Nanobody variants against Gemmatimonadota LolA

Target, the outer membrane lipoprotein carrier protein LolA: MTNMPRCSARTIAMVAMVAMALPADAPLSAQSVADAEAAYARVVKSWSTTRTLQANFDQTITNPILGRTVASRGVFVQERPNRVSITFTEPAGDRIVGDGKSLWVYLPSSTPGQVLKLPADADGAIVADLLGQLLDAPRRTFTITGGEHQSIDGRSTRRVQLVPKSPSAVPFSKAVLWLDDTASRPVRVQVLDQQGVDRTITLTSWVPDAVLPKDAFTFVTPKGVKVSTKLPGSR

Starting nanobody binder, numbered sequentially along its chain: EVQLVESGGGLVQPGRSLTLSCAASGFILGFTIVGWYRQAPGKQRELVAAIYGGSTEYADSVKGRFTISRDNAKNSIYLQMNSLRPEDTALYYCAASLSYLSSRTLWGQGTQVTVSS

This is the structural model for those sequences.
């Protein structure tokens, strides 16, 4: 039994018809993009009325030049517009604090005895104001695509891709948000910066308008710890 | 001004050893992922060894022969290169980038290592 006549030209035509379907990287339907835009607008609106946030997180940072992925976890606390506190539980003792004037980077797990004090607008401060850059930016900042569903840790989410229309508008080249379908909150955020560093953060809890301690955004330099003010790679 | 300055390169015979040094000025090296890279003539730059915190990584081609270390008090890293081979001949660079913050990678100017009879 020869299969050549049944398979050759007609199968090539059938394969060509299947090949007319969009690749997996192509934008979904017009309805899918509209769903992505609606999900983003809903979360932006909820964020605009949120004054404080407490959230647990798991994070990975992959730097392709250094060939490493660094994992961390902890508690993220924010008071809009410009105060943030990150307390790492892994590695324990590490802390990043934006007090509204300065960004304090205290990493005793790798650099005991020293703390880095930066201006609030320093390069690399994306970790201190990531949600603001994603959710408080003017609506026209991004081209919005995506709209597909995905389950993350049992939560139904809508995947939304943000591409800045101008390279200078934000400190990243692309972001992907996984937005909860029912609670107006992000579940996961992935940001690719202009140096190719991939930062992926999964928010494992989300407590909007949390009551925060009085000193939540105060960094007190520990006794014997020296303060430094300079970054590597400054222009 | 922030910079990385390599030293310790030179001409050595096969089987001998060298120690490369990289000193950082204008910033604290301990807040960075830092490593040694090399570029041989006609080849792409490749990772040799990297260090962050207590973790080290090595290229397969140097594992067991090279050792990276860091001295935070001197704001420096070192590359101890043992059992050198002609194929280790390259311009060796130090590079650093922040651990938790996005930053440009800072590169040194390089130090030449030549292994030849």

All structures and binding changes here are computed predictions, not measurements.

1. In the starting binder, the first parent sequence, F31 in CDR1 rests against target L107, T111, Q114, V115 and L116. Binder Y100 in CDR3 touches target F88, I96 and L107, and its backbone hydrogen-bonds to R199. Might the F31→Y, Y100→V variant be expected to bind more poorly? Prediction: Yes, poorer binding is expected. The variant cannot be placed reliably on the target, so contacts cannot explain the loss.

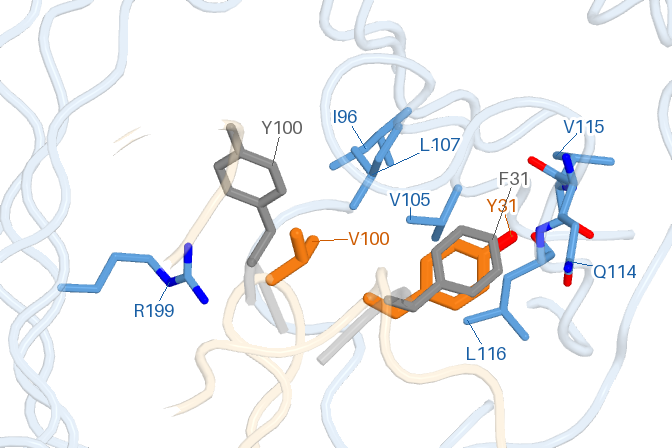
F31→Y and Y100→V, with old side chains gray, new ones orange and target residues, including I96, L107 and L116, blue. Here and below, any dashes link polar atoms that lie close in one sampled model; some don't hold up in repeat predictions, and the text doesn't count them.

2. Binder V34 in CDR1 has no lasting target contact, while S102 in CDR3 grazes target G124, D193, V197 and R199. Following V34→A and S102→R, how does the binder compare with the parent sequence? Prediction: It should bind comparably, and neither swap is kept. Binder R102 meets target G124, and contacts form with target L66 and R68. Losing the bond from binder Y100 to target R199 may offset these gains.

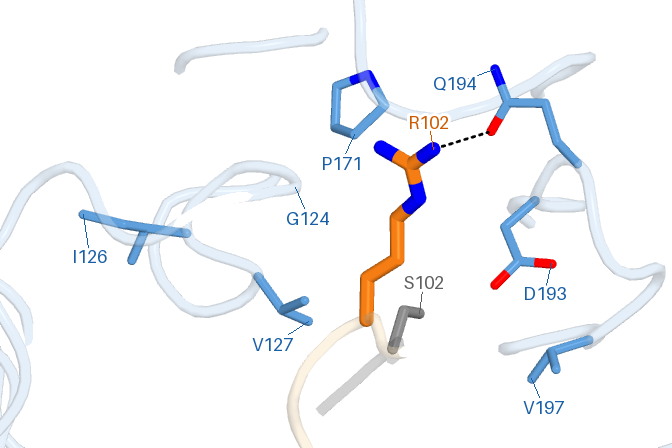
S102→R with target G124, D193 and V197.

3. Could F31→G and Y100→L, replacing two binder rings that touch target L107, weaken the interaction? Prediction: Yes, it is expected to weaken greatly. No dependable binding arrangement emerges. Glycine removes a side chain and loosens the backbone, a plausible cost, though the two swaps are not separated here.

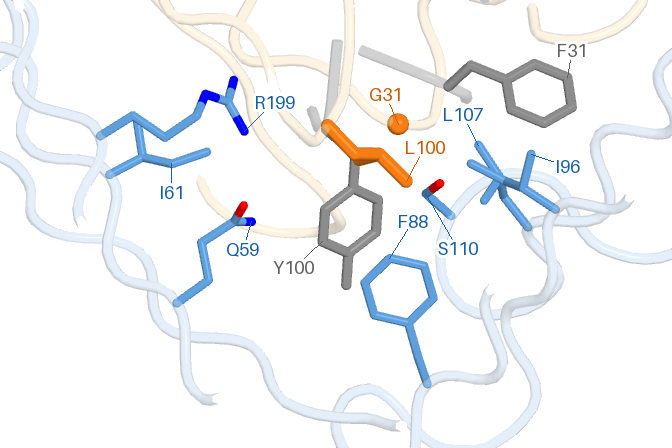
F31→G and Y100→L with target F88, I96 and L107.

4. Does F31→Y alone, beside target L107, V115 and L116, strengthen the binder's hold? Prediction: No, modelled binding gets much weaker, and the binder's placement is uncertain. Tyrosine adds only a hydroxyl, which suggests that this largely nonpolar site lacks room or a hydrogen-bond partner for it.

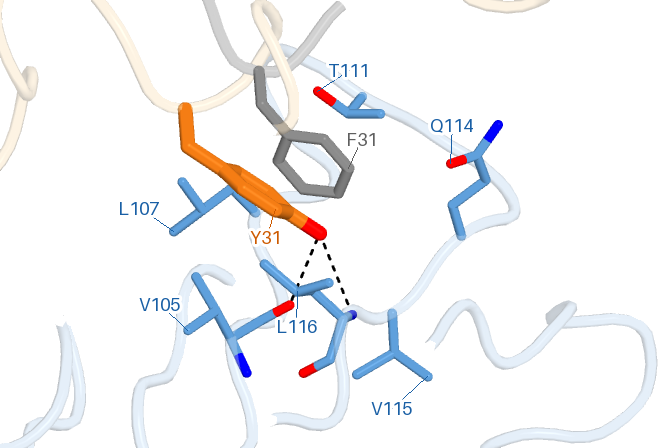
F31→Y with target V105, L107 and L116.

5. Binder Y52 in CDR2 brushes target R68, while binder F31 lies against target L107 and L116. Might the F31→I, Y52→R variant bind more poorly? Prediction: Yes, far poorer binding is expected. Its contacts cannot be assigned with confidence. Branched isoleucine may fit badly where a flat ring sits, and the new arginine could repel target R68.

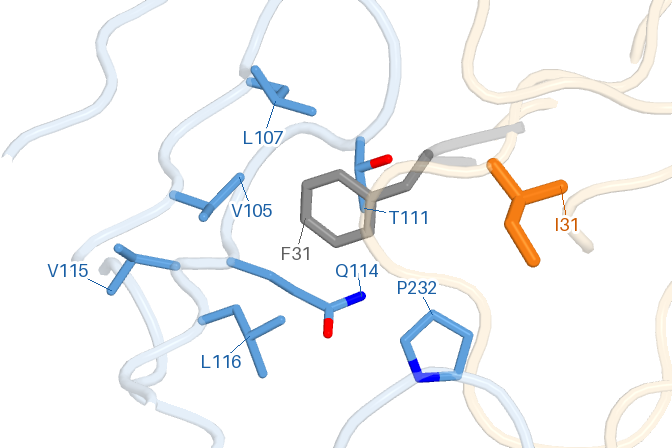
F31→I with target L107, V115 and L116.

6. In CDR3, binder L98 leans on target P232, and binder S102 makes only glancing contacts. Following L98→S and S102→D, how does binding compare? Prediction: It should be comparable, and the parent sequence stays. Binder S98 has no stable partner, and D102 sits near the like-charged target D123. New contacts from binder S99 to target R199 and binder L101 to target L231 may compensate.

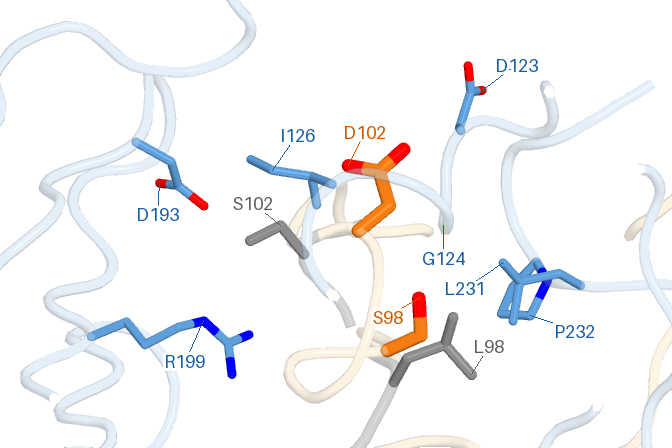
L98→S and S102→D with target D123, R199 and P232.

7. Binder Y100 offers its ring to target F88, I96 and L107 and its backbone to R199. Could Y100→P weaken the interaction? Prediction: Yes, weaker binding is expected. The resulting geometry is uncertain, but proline has less reach, lacks a backbone NH and restricts the loop, any of which could matter.

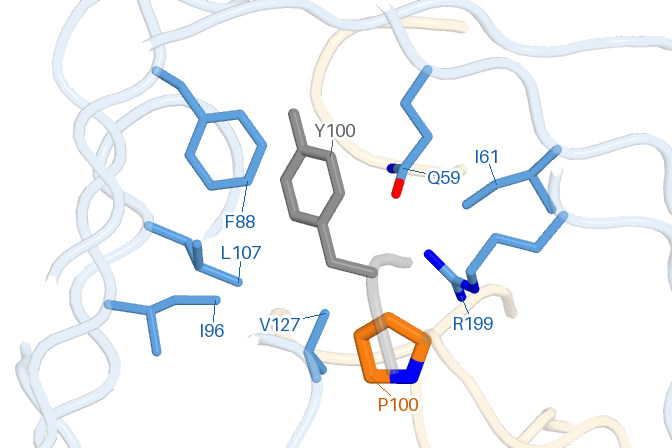
Y100→P with target F88, I96 and R199.

8. Binder I28 in CDR1 touches target Q114 and S228, while binder Y100 covers the nonpolar patch around target I96. Do I28→N and Y100→S strengthen the hold? Prediction: No, computed binding gets weaker. No reliable complex is obtained. Both swaps introduce small polar side chains, so lost hydrophobic contact is a reasonable guess.

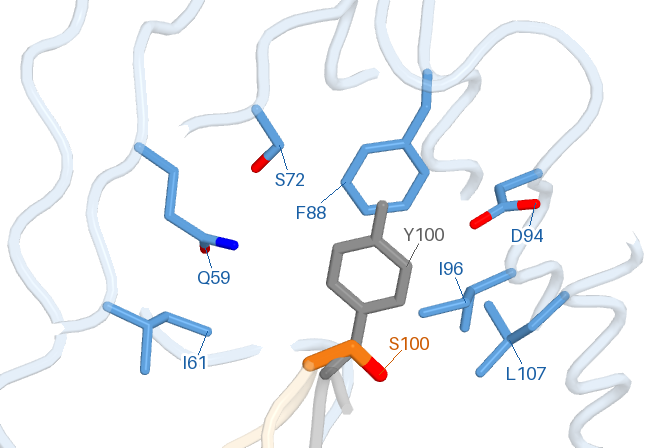
Y100→S with target F88, I96 and L107.

9. In CDR3, binder R104 lies near the similarly positive target R235, and binder S102 skims the surface around target G124. Might the S102→R, R104→E variant bind more poorly? Prediction: No; binding should be similar, and the parent sequence is retained. Binder R102 touches target D123 and hydrogen-bonds to the P232 backbone, while binder E104 hardly reaches target Q195 and G233. Removing the like-charge pairing seems to bring little in this combination.

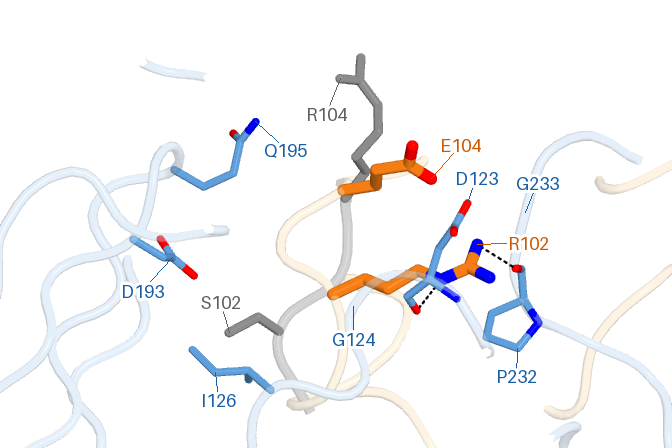
S102→R and R104→E with target D123, Q195 and P232.

10. Binder G26 in CDR1 grazes target K230, and binder Y100 contacts target F88, I96 and L107. Following G26→Y and Y100→L, how does the variant compare? Prediction: It is expected to bind worse than the parent sequence. With no trustworthy placement, the cause stays open: CDR1 may need glycine's flexibility, or leucine may cover too little surface.

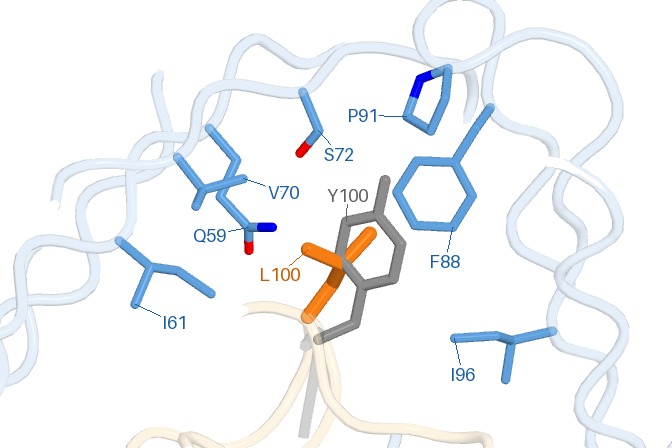
Y100→L with target I61, F88 and I96.

11. Could L98→F, beside target P232, together with Y100→L, beside target F88, I96 and L107, weaken the interaction? Prediction: Unlikely; it should stay similar, leaving the parent sequence unchanged. Binder L100 keeps only target L107 and the R199 bond. Binder F98 reaches target L116 and L231, and binder I33 gains target N63 and I65, perhaps making up for the missing tyrosine.

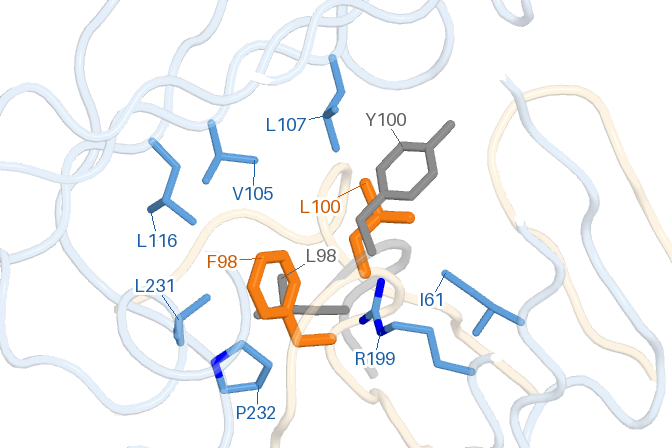
L98→F and Y100→L with target L107, L116 and L231.

12. In CDR3, binder S99 only just meets target I61, and binder S102 is similarly loose near target G124. Do S99→L and S102→R strengthen the hold? Prediction: Yes, modelled binding strengthens greatly, and this variant becomes the parent sequence. Binder L99 nestles against target I61 and V70, while binder R102 touches target P171 and forms a salt bridge with D123. Earlier variants carrying R102 show no gain, hinting that the added hydrophobic contact matters, but L99 is not tested alone.

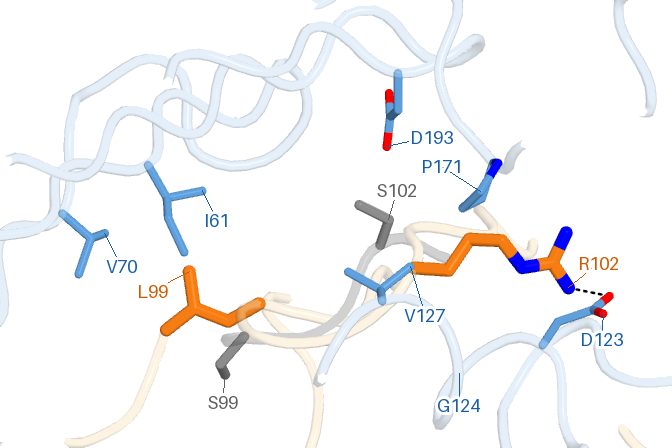
S99→L and S102→R with target I61, V70, D123 and P171.

13. Binder Y52 now rests on target S110, and binder L99 on target I61 and V70. Might the Y52→S, L99→Y variant bind more poorly? Prediction: Yes, much poorer binding is expected. Binder Y99 keeps target I61 but loses V70, and binder S52 merely brushes target R68. The whole binder shifts, rearranging its contacts with target P232. Excess bulk at 99, lost support at 52, or both may be responsible.

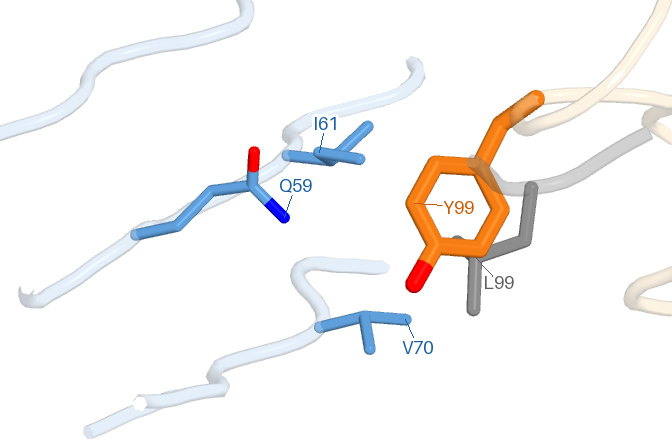
L99→Y with target Q59, I61 and V70.

14. Binder V34 still lacks a steady partner, while L106 in CDR3 touches target P232. Following V34→K and L106→Y, how does the binder compare? Prediction: It should bind better, and both swaps enter the parent sequence. Binder Y106 lies against target P232 and G233 and hydrogen-bonds to the P232 backbone. Binder K34 only grazes target L66, and binder S55 gains a hydrogen bond to target R68. Tyrosine's mix of ring and polarity may suit this loop, though neither swap is isolated.

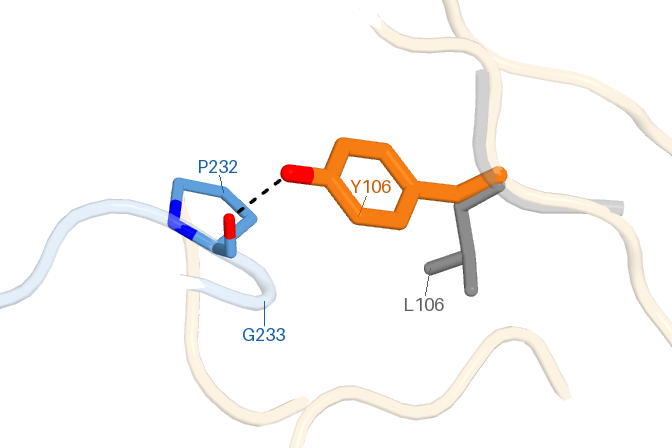
L106→Y with target P232 and G233.

15. Binder F31 now sits among target V105, L107, T111, V115 and L116. Could F31→H weaken the interaction? Prediction: Yes, a large loss is expected. Binder H31 retains only target L107 and T111. Its smaller, more polar ring probably fills this hydrophobic site poorly.

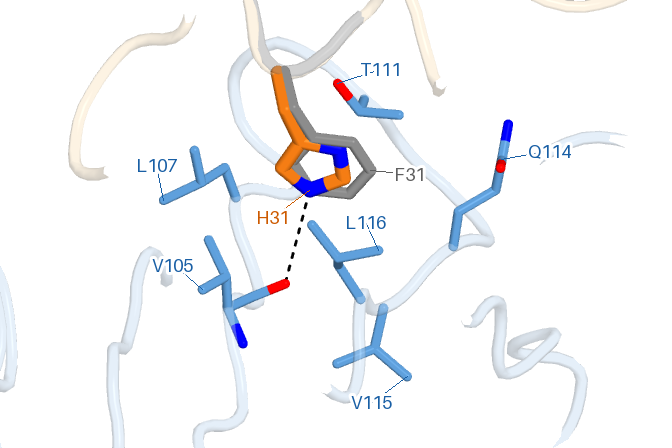
F31→H with target V105, L107, T111 and L116.

16. Binder A95, at the base of CDR3, scarcely reaches target L66. Does A95→V strengthen the hold? Prediction: Yes, computed binding strengthens, and the swap joins the parent sequence. Binder V95 and A50 both now press against target L66. Valine's two extra methyl groups probably close a small nonpolar gap.

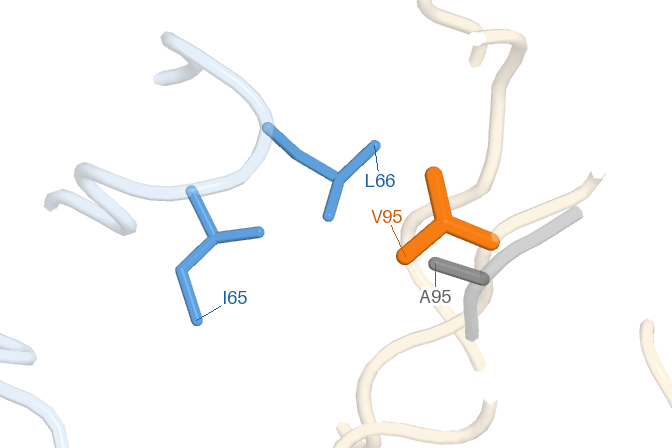
A95→V with target I65 and L66.

17. The backbone of binder G30 in CDR1 hydrogen-bonds to target S110 and T111. Binder Y52 touches target V70 and S110 and hydrogen-bonds to the latter. Might the G30→L, Y52→R variant bind more poorly? Prediction: Yes, far poorer binding is expected. Binder L30 touches target T111 and binder R52 keeps target V70, but those hydrogen bonds vanish. Their loss may explain the drop, and either swap could contribute.

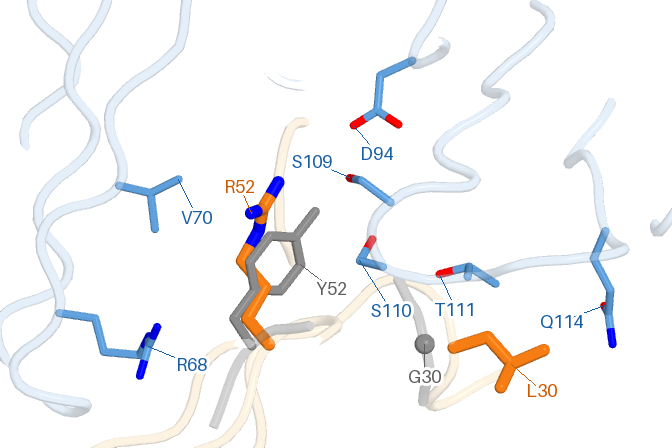
G30→L and Y52→R with target V70, S110 and T111.

The best design carries S99→L, S102→R, V34→K, L106→Y and A95→V, and is predicted to bind far better than the start, with a confidently modelled interface.

Its sequence: EVQLVESGGGLVQPGRSLTLSCAASGFILGFTIKGWYRQAPGKQRELVAAIYGGSTEYADSVKGRFTISRDNAKNSIYLQMNSLRPEDTALYYCVASLLYLRSRTYWGQGTQVTVSS

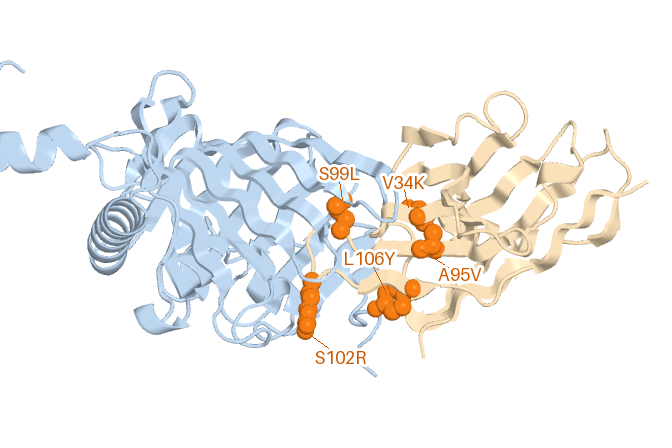
The whole final complex, with the target pale blue, the binder pale orange and side chains that differ from the start as orange spheres.

Against this target, the predictions favor well-fitted hydrophobic side chains. On the binder, that means phenylalanine at 31 against target V105, L107, V115 and L116, leucine at 99 against target I61 and V70, and valine at 95 against target L66. They also favor tyrosine at 100 over target F88, I96 and L107, although leucine is tolerated there alongside binder F98.

Around this core, the favored design makes polar contacts: binder G30 and Y52 hydrogen-bond to the target loop at S110, and binder Y106 to the backbone of target P232 and G233. Positive charge appears to suit target D123, which in the final model touches binder R102 and forms a salt bridge with binder R104, though variants with an acid at either position rank about level with the start.

The clearest thing to avoid is replacing binder F31, even with tyrosine or histidine. The predictions also disfavor proline at 100 and, on the weaker evidence of paired swaps, serine or valine at 100, tyrosine at 99, leucine at 30 and loss of the tyrosine at 52.